The starting design is a helical minibinder of 75 residues, modelled against an EthD domain-containing protein from a Deltaproteobacteria bacterium.

Target sequence: MEGQEHTGVVVTTVSKPDPAQARAWEEKWRSETVPAALDGGAFDRGIAFRVAPGYDLGGATHFAIYETRQQDVAAAVQSLRIEDGERAEIYTKIAEYGPVSDSRTKGVVLVFTDCEEPAEEDAFNEWYSGHLQHTVEAIDFYAATRYVTSDLASTPSKYFAIYESQNDDPAQVQKDGVDWWVEGGFKGPEGMALRNEVPGVRID

Starting binder sequence: MSDLTWKEIYDIVEDQAEYLKKNPEKIEKALKKLIENRVVVFKGEEVKILNINTIQYIAAMIRKELREWFEEQKQ

The two are predicted to dock like this:
Amino acid sequence: MEGQEHTGVVVTTVSKPDPAQARAWEEKWRSETVPAALDGGAFDRGIAFRVAPGYDLGGATHFAIYETRQQDVAAAVQSLRIEDGERAEIYTKIAEYGPVSDSRTKGVVLVFTDCEEPAEEDAFNEWYSGHLQHTVEAIDFYAATRYVTSDLASTPSKYFAIYESQNDDPAQVQKDGVDWWVEGGFKGPEGMALRNEVPGVRID
Amino acid sequence: MSDLTWKEIYDIVEDQAEYLKKNPEKIEKALKKLIENRVVVFKGEEVKILNINTIQYIAAMIRKELREWFEEQKQ
Repeated sequence: MEGQEHTGVVVTTVSKPDPAQARAWEEKWRSETVPAALDGGAFDRGIAFRVAPGYDLGGATHFAIYETRQQDVAAAVQSLRIEDGERAEIYTKIAEYGPVSDSRTKGVVLVFTDCEEPAEEDAFNEWYSGHLQHTVEAIDFYAATRYVTSDLASTPSKYFAIYESQNDDPAQVQKDGVDWWVEGGFKGPEGMALRNEVPGVRID
Repeated sequence: MSDLTWKEIYDIVEDQAEYLKKNPEKIEKALKKLIENRVVVFKGEEVKILNINTIQYIAAMIRKELREWFEEQKQ
């Protein structure tokens, strides 16, 4: 991995308008709105995604992932242009495996987790470092990044992971991961709560 | 879980219907394993279906139990 690596992300979520306008809105959103959000200079990259059919991301139909190199992601978000109807989730990077933030991404799987046993949280995070590698090596992913938020009121969970794939069917990759986990008889660490797994198809 | 429809649940578990009618204890075993693996969360005395992922994991566990049962019948 070369160059400076991002220190955090902001994930914005939004719902498409009425079906008659959805195609035009999506085209403008992915080709104009997401790129323009970078104009404030705090974010190096913004990638647009559609939530895969059948999955629920808090009612959103689309999301964008904006990467920053600033240590204070909450401060950085002040320079991100967030349109009416968009919600922002703020995450600081705590782990990674593989060539993250790669241009070859065709899809992602978002994974939201908590540790409900505070005394076990260090062990949970240590376990997850190995889990990132194990998952990337076993499933059709090439990289993964793990994050934590300090703004729990605005995020679905405290912990968040992005798994990146060159597969243009990330929903199938997510299903393969479910089968892998179950077939392997794997057990999560004490306190682990899986809140959601959401595949997203890259659309830019 | 008010966000999932019967059709979505049925489509995920579709191949298990006939077996489940004859072996309801397999659903309980699958749920118990998913709880032990921290995939499904209880609230009180009822299982909450939290999202489509919960159904996916239940279906996968049921498929594994069925496959293992068939393998045992061959021996």

All structures and outcomes here come from computational prediction, not measurement, and real binding may differ.

The binder's third helix forms most of the interface. Its Y57 lies against target V178, W181, V182 and L194 and hydrogen-bonds to E197, while binder A60, M61 and K64 gather around target V182. Binder I52 and Q56 meet target Y55. Salt bridges join binder R63, R67 and R38 to target D179, E183 and E190, respectively.

Trial 1 combines R38N and Q56T. Besides its salt bridge, binder loop residue R38 lies near the like-charged target K187, while Q56 hydrogen-bonds to target Y55 and Q174 and touches V178. The variant underperforms the starting design in silico. Its placement is too uncertain for new contacts to be read, and neither substitution can be singled out as the cause.

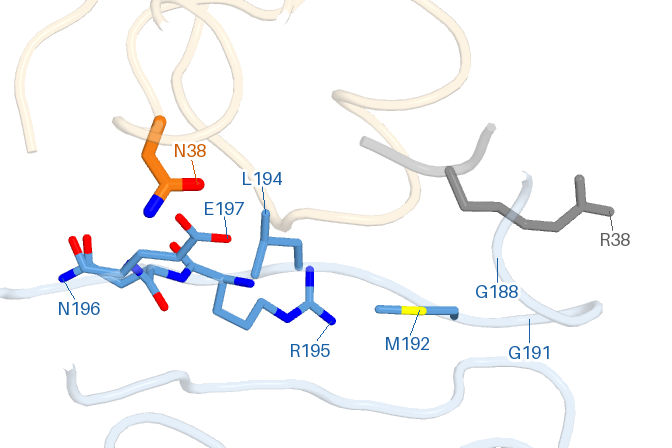
R38N laid onto the earlier pose near target G188, M192 and L194, with the old side chain gray, the new one orange and target residues blue. In every panel, a dashed line is a polar contact in that particular model; the discussion ignores those that don't recur across predictions.

Trial 2 makes R38W alone, replacing the arginine that pairs with target E190. Predicted binding is far stronger, and this becomes the running best. The binder shifts, and its N37 and N51 lose contact with target K187 and the R195 backbone, respectively. W38 has no consistent partner on the target, so direct packing does not explain the gain. Removing the arginine may free the binder to settle into a more favorable position.

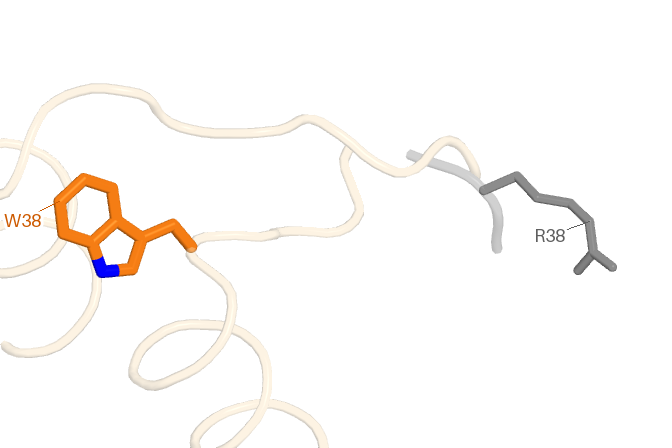
R38W, with the old binder laid onto the new pose and no target residue near enough to draw.

Trial 3 tests Q56E and K64R in the third helix. Q56 bonds to target Y55 and Q174, while K64 bonds to the backbone of target V182 and rests against V182 and E183. Predicted binding is essentially unchanged. E56 only grazes its neighbors, R64 reproduces the lysine's contacts, and binder T5 gains contact with target E116, G191 and M192. Arginine plausibly serves as another long, positive hydrogen-bond donor, although opposing effects could be cancelling.

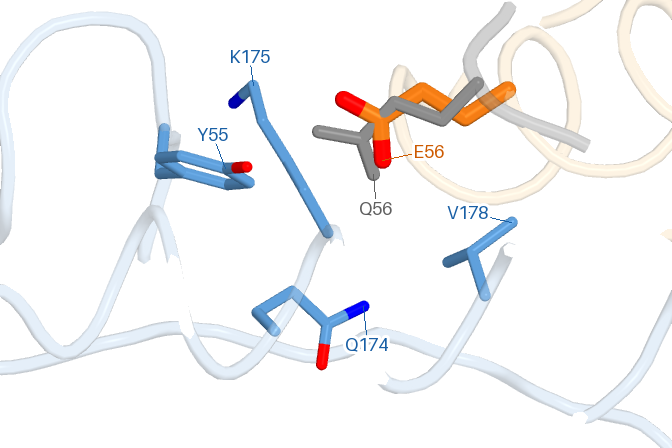
Q56E beside target Y55, Q174, K175 and V178.

Trial 4 pairs D3Q with W6S. In the running best, D3 has no regular target contact, and W6, in the first helix, leans on target L194. The variant performs about equally in silico and is not kept. Q3 brushes target R195, S6 makes no lasting contact, and binder N53 adds a hydrogen bond to target E197. A large ring at position 6 appears dispensable in this combination.

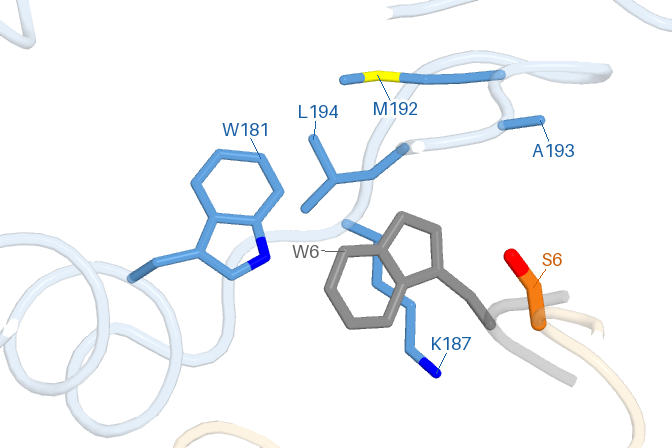
W6S near target W181, M192 and L194.

Trial 5 introduces I52V and Y57S. I52 rests on target Y55, and Y57 covers the patch formed by target V178, W181, V182 and L194. The result is a large predicted loss, with no reliable placement of the binder. Both side chains shrink, and stripping the ring from the hydrophobic patch is the likelier cause, though the pair does not isolate it.

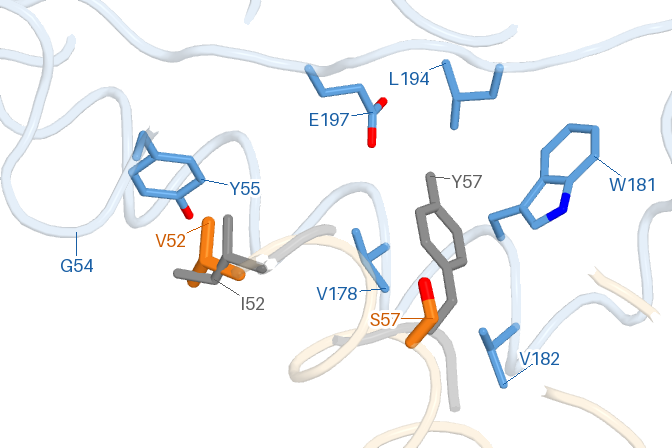
Y57S and I52V with target Y55, V178, W181, V182, L194 and E197.

Trial 6 makes K64E, reversing the charge of the lysine that meets target V182 and E183. This is a poorer predicted binder. E64 still touches V182 but loses the backbone hydrogen bond and the contact with E183, and new contacts from binder M1, S2 and N51 do not compensate. Unlike lysine or arginine, glutamate cannot donate a hydrogen bond to a backbone carbonyl, and it is probably repelled by E183.

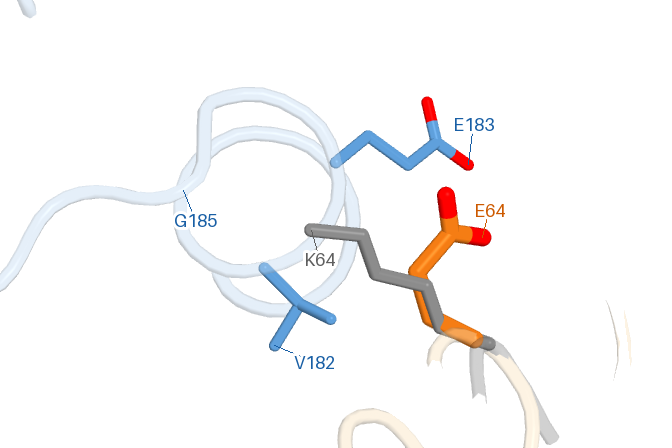
K64E beside target V182, E183 and G185.

Trial 7 uses Q56N to shorten the amide that reaches target Y55, Q174 and V178. The modelled interface neither improves nor deteriorates appreciably, so Q56 stays. N56 keeps the same hydrogen bonds and packing, with small rearrangements nearby, including a new contact between binder I52 and target G54. Either amide length seems to fit.

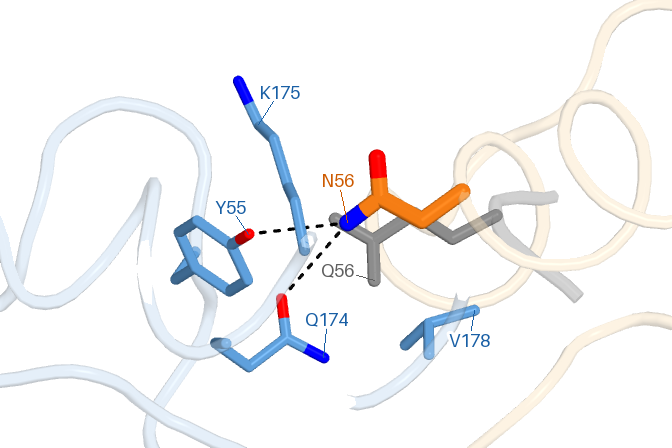
Q56N among target Y55, Q174, K175 and V178.

Trial 8 combines N51S and M61D. N51, in the loop before the third helix, only just reaches target N196, while M61 lies against target V182. Predicted binding is weaker. S51 has no stable contact, and D61 remains against V182. A carboxylate is costly to shield from water beside a valine, which could explain the loss, but the serine may also contribute.

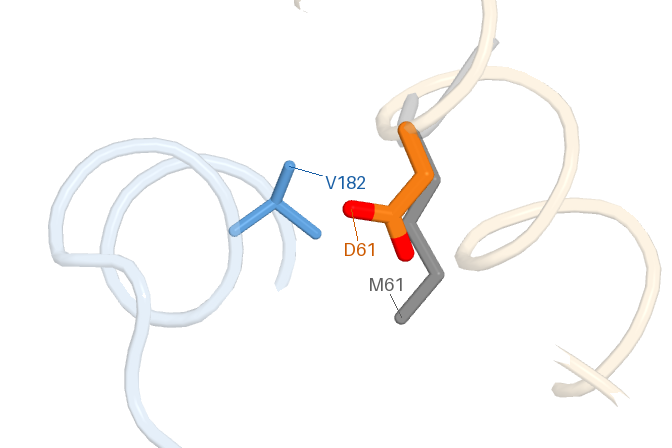
M61D against target V182.

Trial 9 makes S2D near the binder's amino terminus, where the serine skims target R195. There is no clear predicted gain or loss, and the running best stands. D2 forms no persistent contact, despite the opposite charge on R195. The terminus may be too mobile to hold a salt bridge.

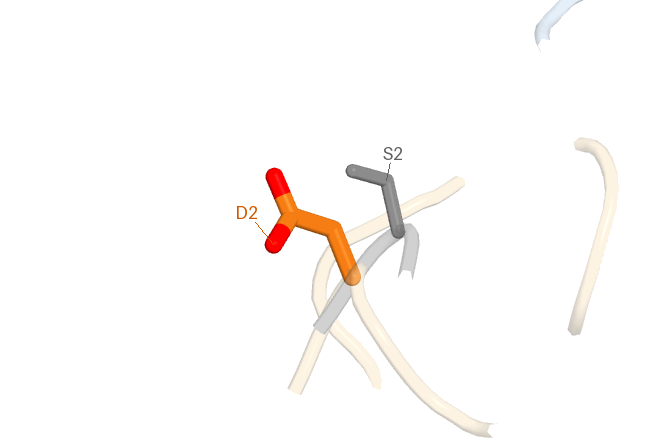
S2D, with the old binder laid onto the new pose and no target residue within drawing range.

Trial 10 tests Y57H, changing the ring that spans the target's hydrophobic patch and bonds to E197. The modelled interface deteriorates sharply. H57 retains only target V178, giving up W181, V182, L194 and E197, and binder N53 loses its bond to the E197 backbone while gaining another to that residue. Histidine is probably too small and polar to cover this surface.

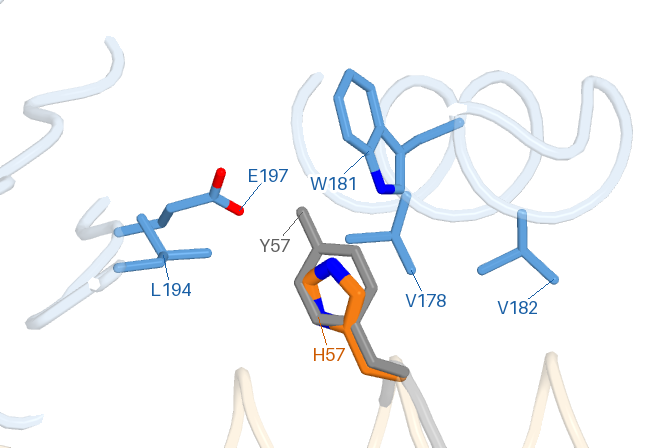
Y57H with target V178, W181, V182, L194 and E197.

Trial 11 exchanges aromatic residues through W6Y and Y57W. W6 contacts target L194, and Y57 occupies the patch that includes it. The variant outperforms the running best in silico and replaces it, so both substitutions join R38W. Y6 keeps the L194 contact, while W57 covers V178, W181, V182 and L194 and still bonds to E197. Binder W38 now reaches target G54, and binder N51 touches target D56 and bonds to N196, although binder Q56 releases target Q174 and V178. The indole offers a broader nonpolar face while retaining a hydrogen-bond donor, a plausible but unisolated source of the gain.

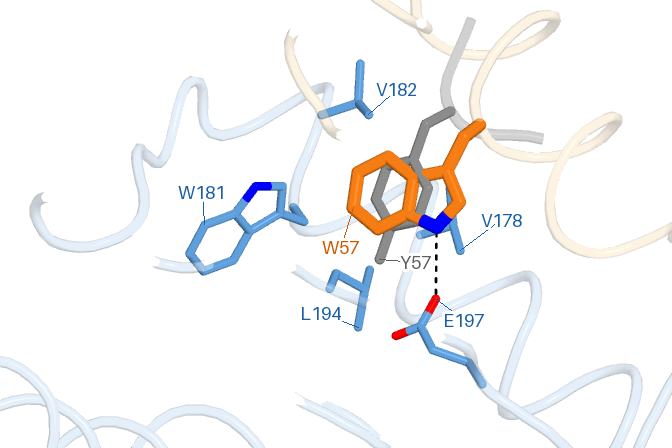
Y57W against target V178, W181, V182, L194 and E197.

Trial 12 applies Y6W and K32D. Y6 sits on target L194, whereas K32, in the second helix, has no steady target partner. The pair gives a predicted loss. W6 hardly reaches L194, D32 remains out of contact, and binder N51 loses target D56. The larger ring may fit poorly alongside W57, or the charge reversal may disturb the binder itself; the contacts do not settle which.

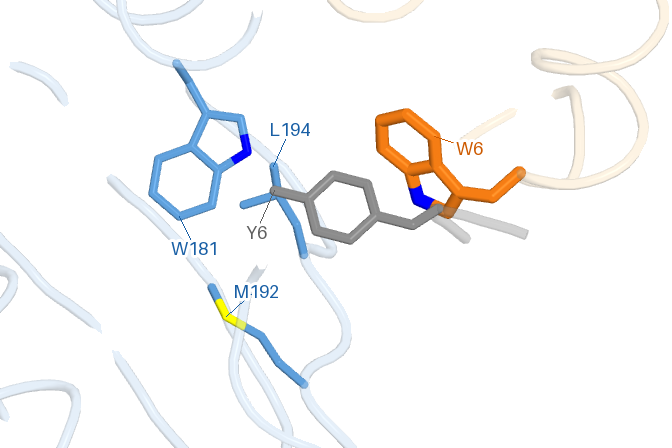
Y6W near target W181, M192 and L194.

Trial 13 makes N51Q, lengthening the amide that touches target D56 and bonds to N196. The variant is a much poorer predicted binder. Q51 makes only glancing contact with both, and binder N53 loses its packing and hydrogen bonds with target E197. The extra methylene probably misplaces the amide and unsettles the start of the third helix.

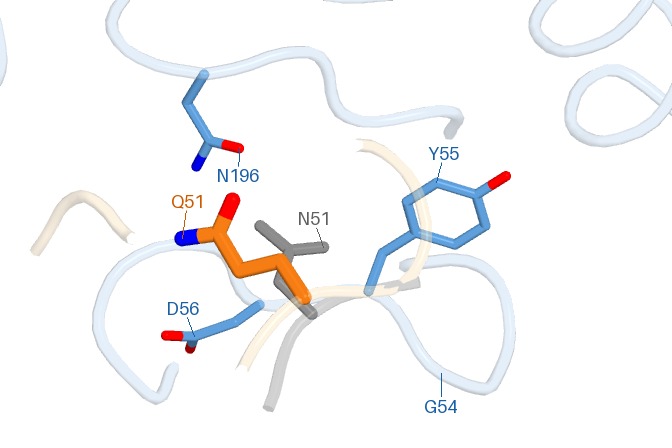
N51Q beside target G54, Y55, D56 and N196.

Trial 14 restores starting residues with W38R and W57Y. W38 touches target G54, and W57 covers the hydrophobic patch. Predicted binding is far weaker. The pose shifts as R38 returns to target E190, near K187, and binder Y6 and N51 lose their hold on target L194, D56 and N196. Y57 still covers the patch. Together with trial 2, this suggests that R38 draws the binder into a less favorable position despite its salt bridge, though the tyrosine may share in the loss.

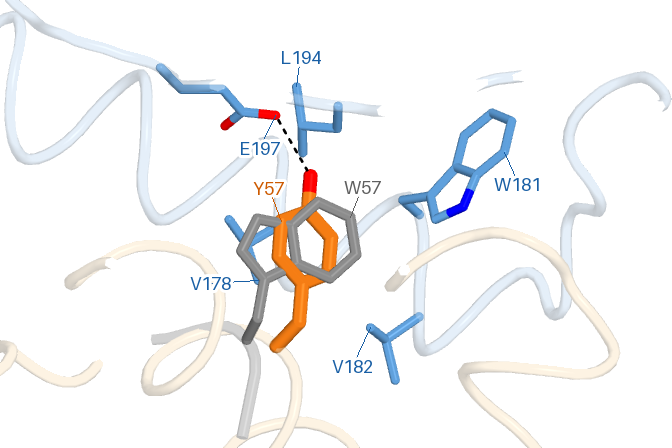
W57Y with target V178, W181, V182, L194 and E197.

Trial 15 combines I52F and Q56G. I52 lies against target G54 and Y55, with a backbone hydrogen bond to G54, while Q56 bonds to target Y55 and touches K175. The variant underperforms by a wide margin in silico. F52 preserves the isoleucine's contacts, but G56 barely meets target V178, and binder N53 loses its packing and backbone bond with target E197. Glycine removes a polar side chain and tends to destabilize helices, making it the likelier cause, although the bulkier phenylalanine cannot be excluded.

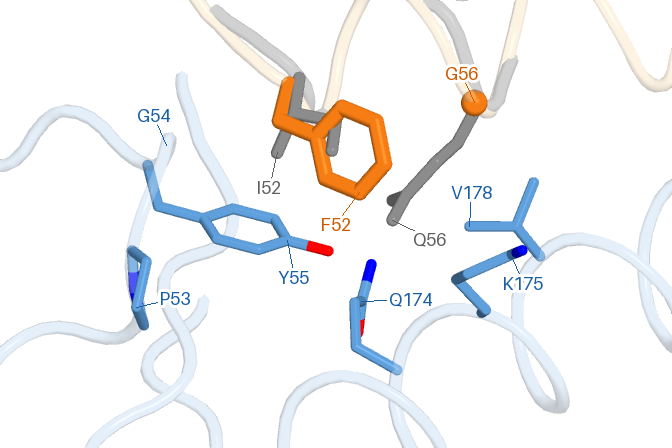
I52F and Q56G near target G54, Y55, Q174, K175 and V178.

Trial 16 makes Y6T, replacing the ring that rests on target L194. Predicted binding stays about level, and Y6 is retained. T6 scarcely touches L194, while binder Q56 regains target V178. As in trial 4, this contact seems to matter little, which points toward W57 as the more useful substitution in trial 11.

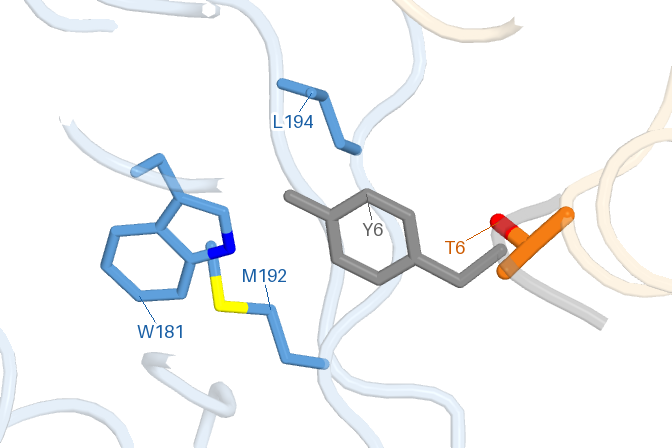
Y6T near target W181, M192 and L194.

The best design overall is that of trial 11, carrying W6Y, R38W and Y57W. Its interface is modelled with confidence, and it is a far better predicted binder than the starting design.

Final binder sequence: MSDLTYKEIYDIVEDQAEYLKKNPEKIEKALKKLIENWVVVFKGEEVKILNINTIQWIAAMIRKELREWFEEQKQ

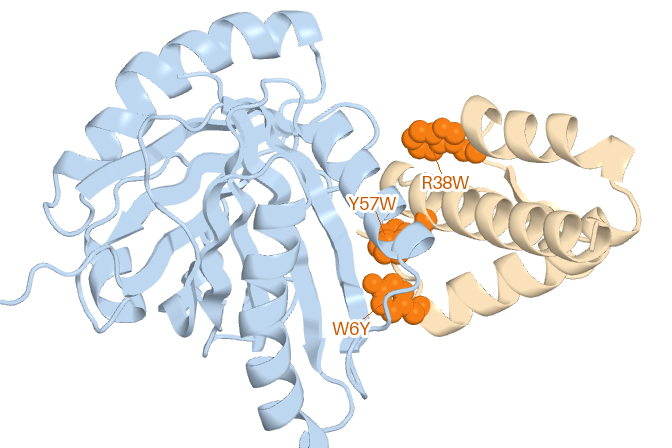
The whole final complex, with the target pale blue, the binder pale orange and side chains that differ from the start as orange spheres.

Against this target, the predictions favor a large aromatic residue at binder position 57, covering target V178, W181, V182 and L194 while donating a hydrogen bond to E197. Tryptophan appears in the best design, tyrosine also fits, and histidine fares badly. They favor asparagine over glutamine at binder position 51, with N53 holding target E197, and tryptophan over arginine at position 38. Binder position 64 suits a long, positive donor beside target V182 and E183, and position 56 accepts either amide beside target Y55. Binder positions 2 and 6 look more permissive. Glutamate at 64 is best avoided, as are, on the weaker evidence of paired substitutions, serine at 57, glycine at 56 and aspartate at 61.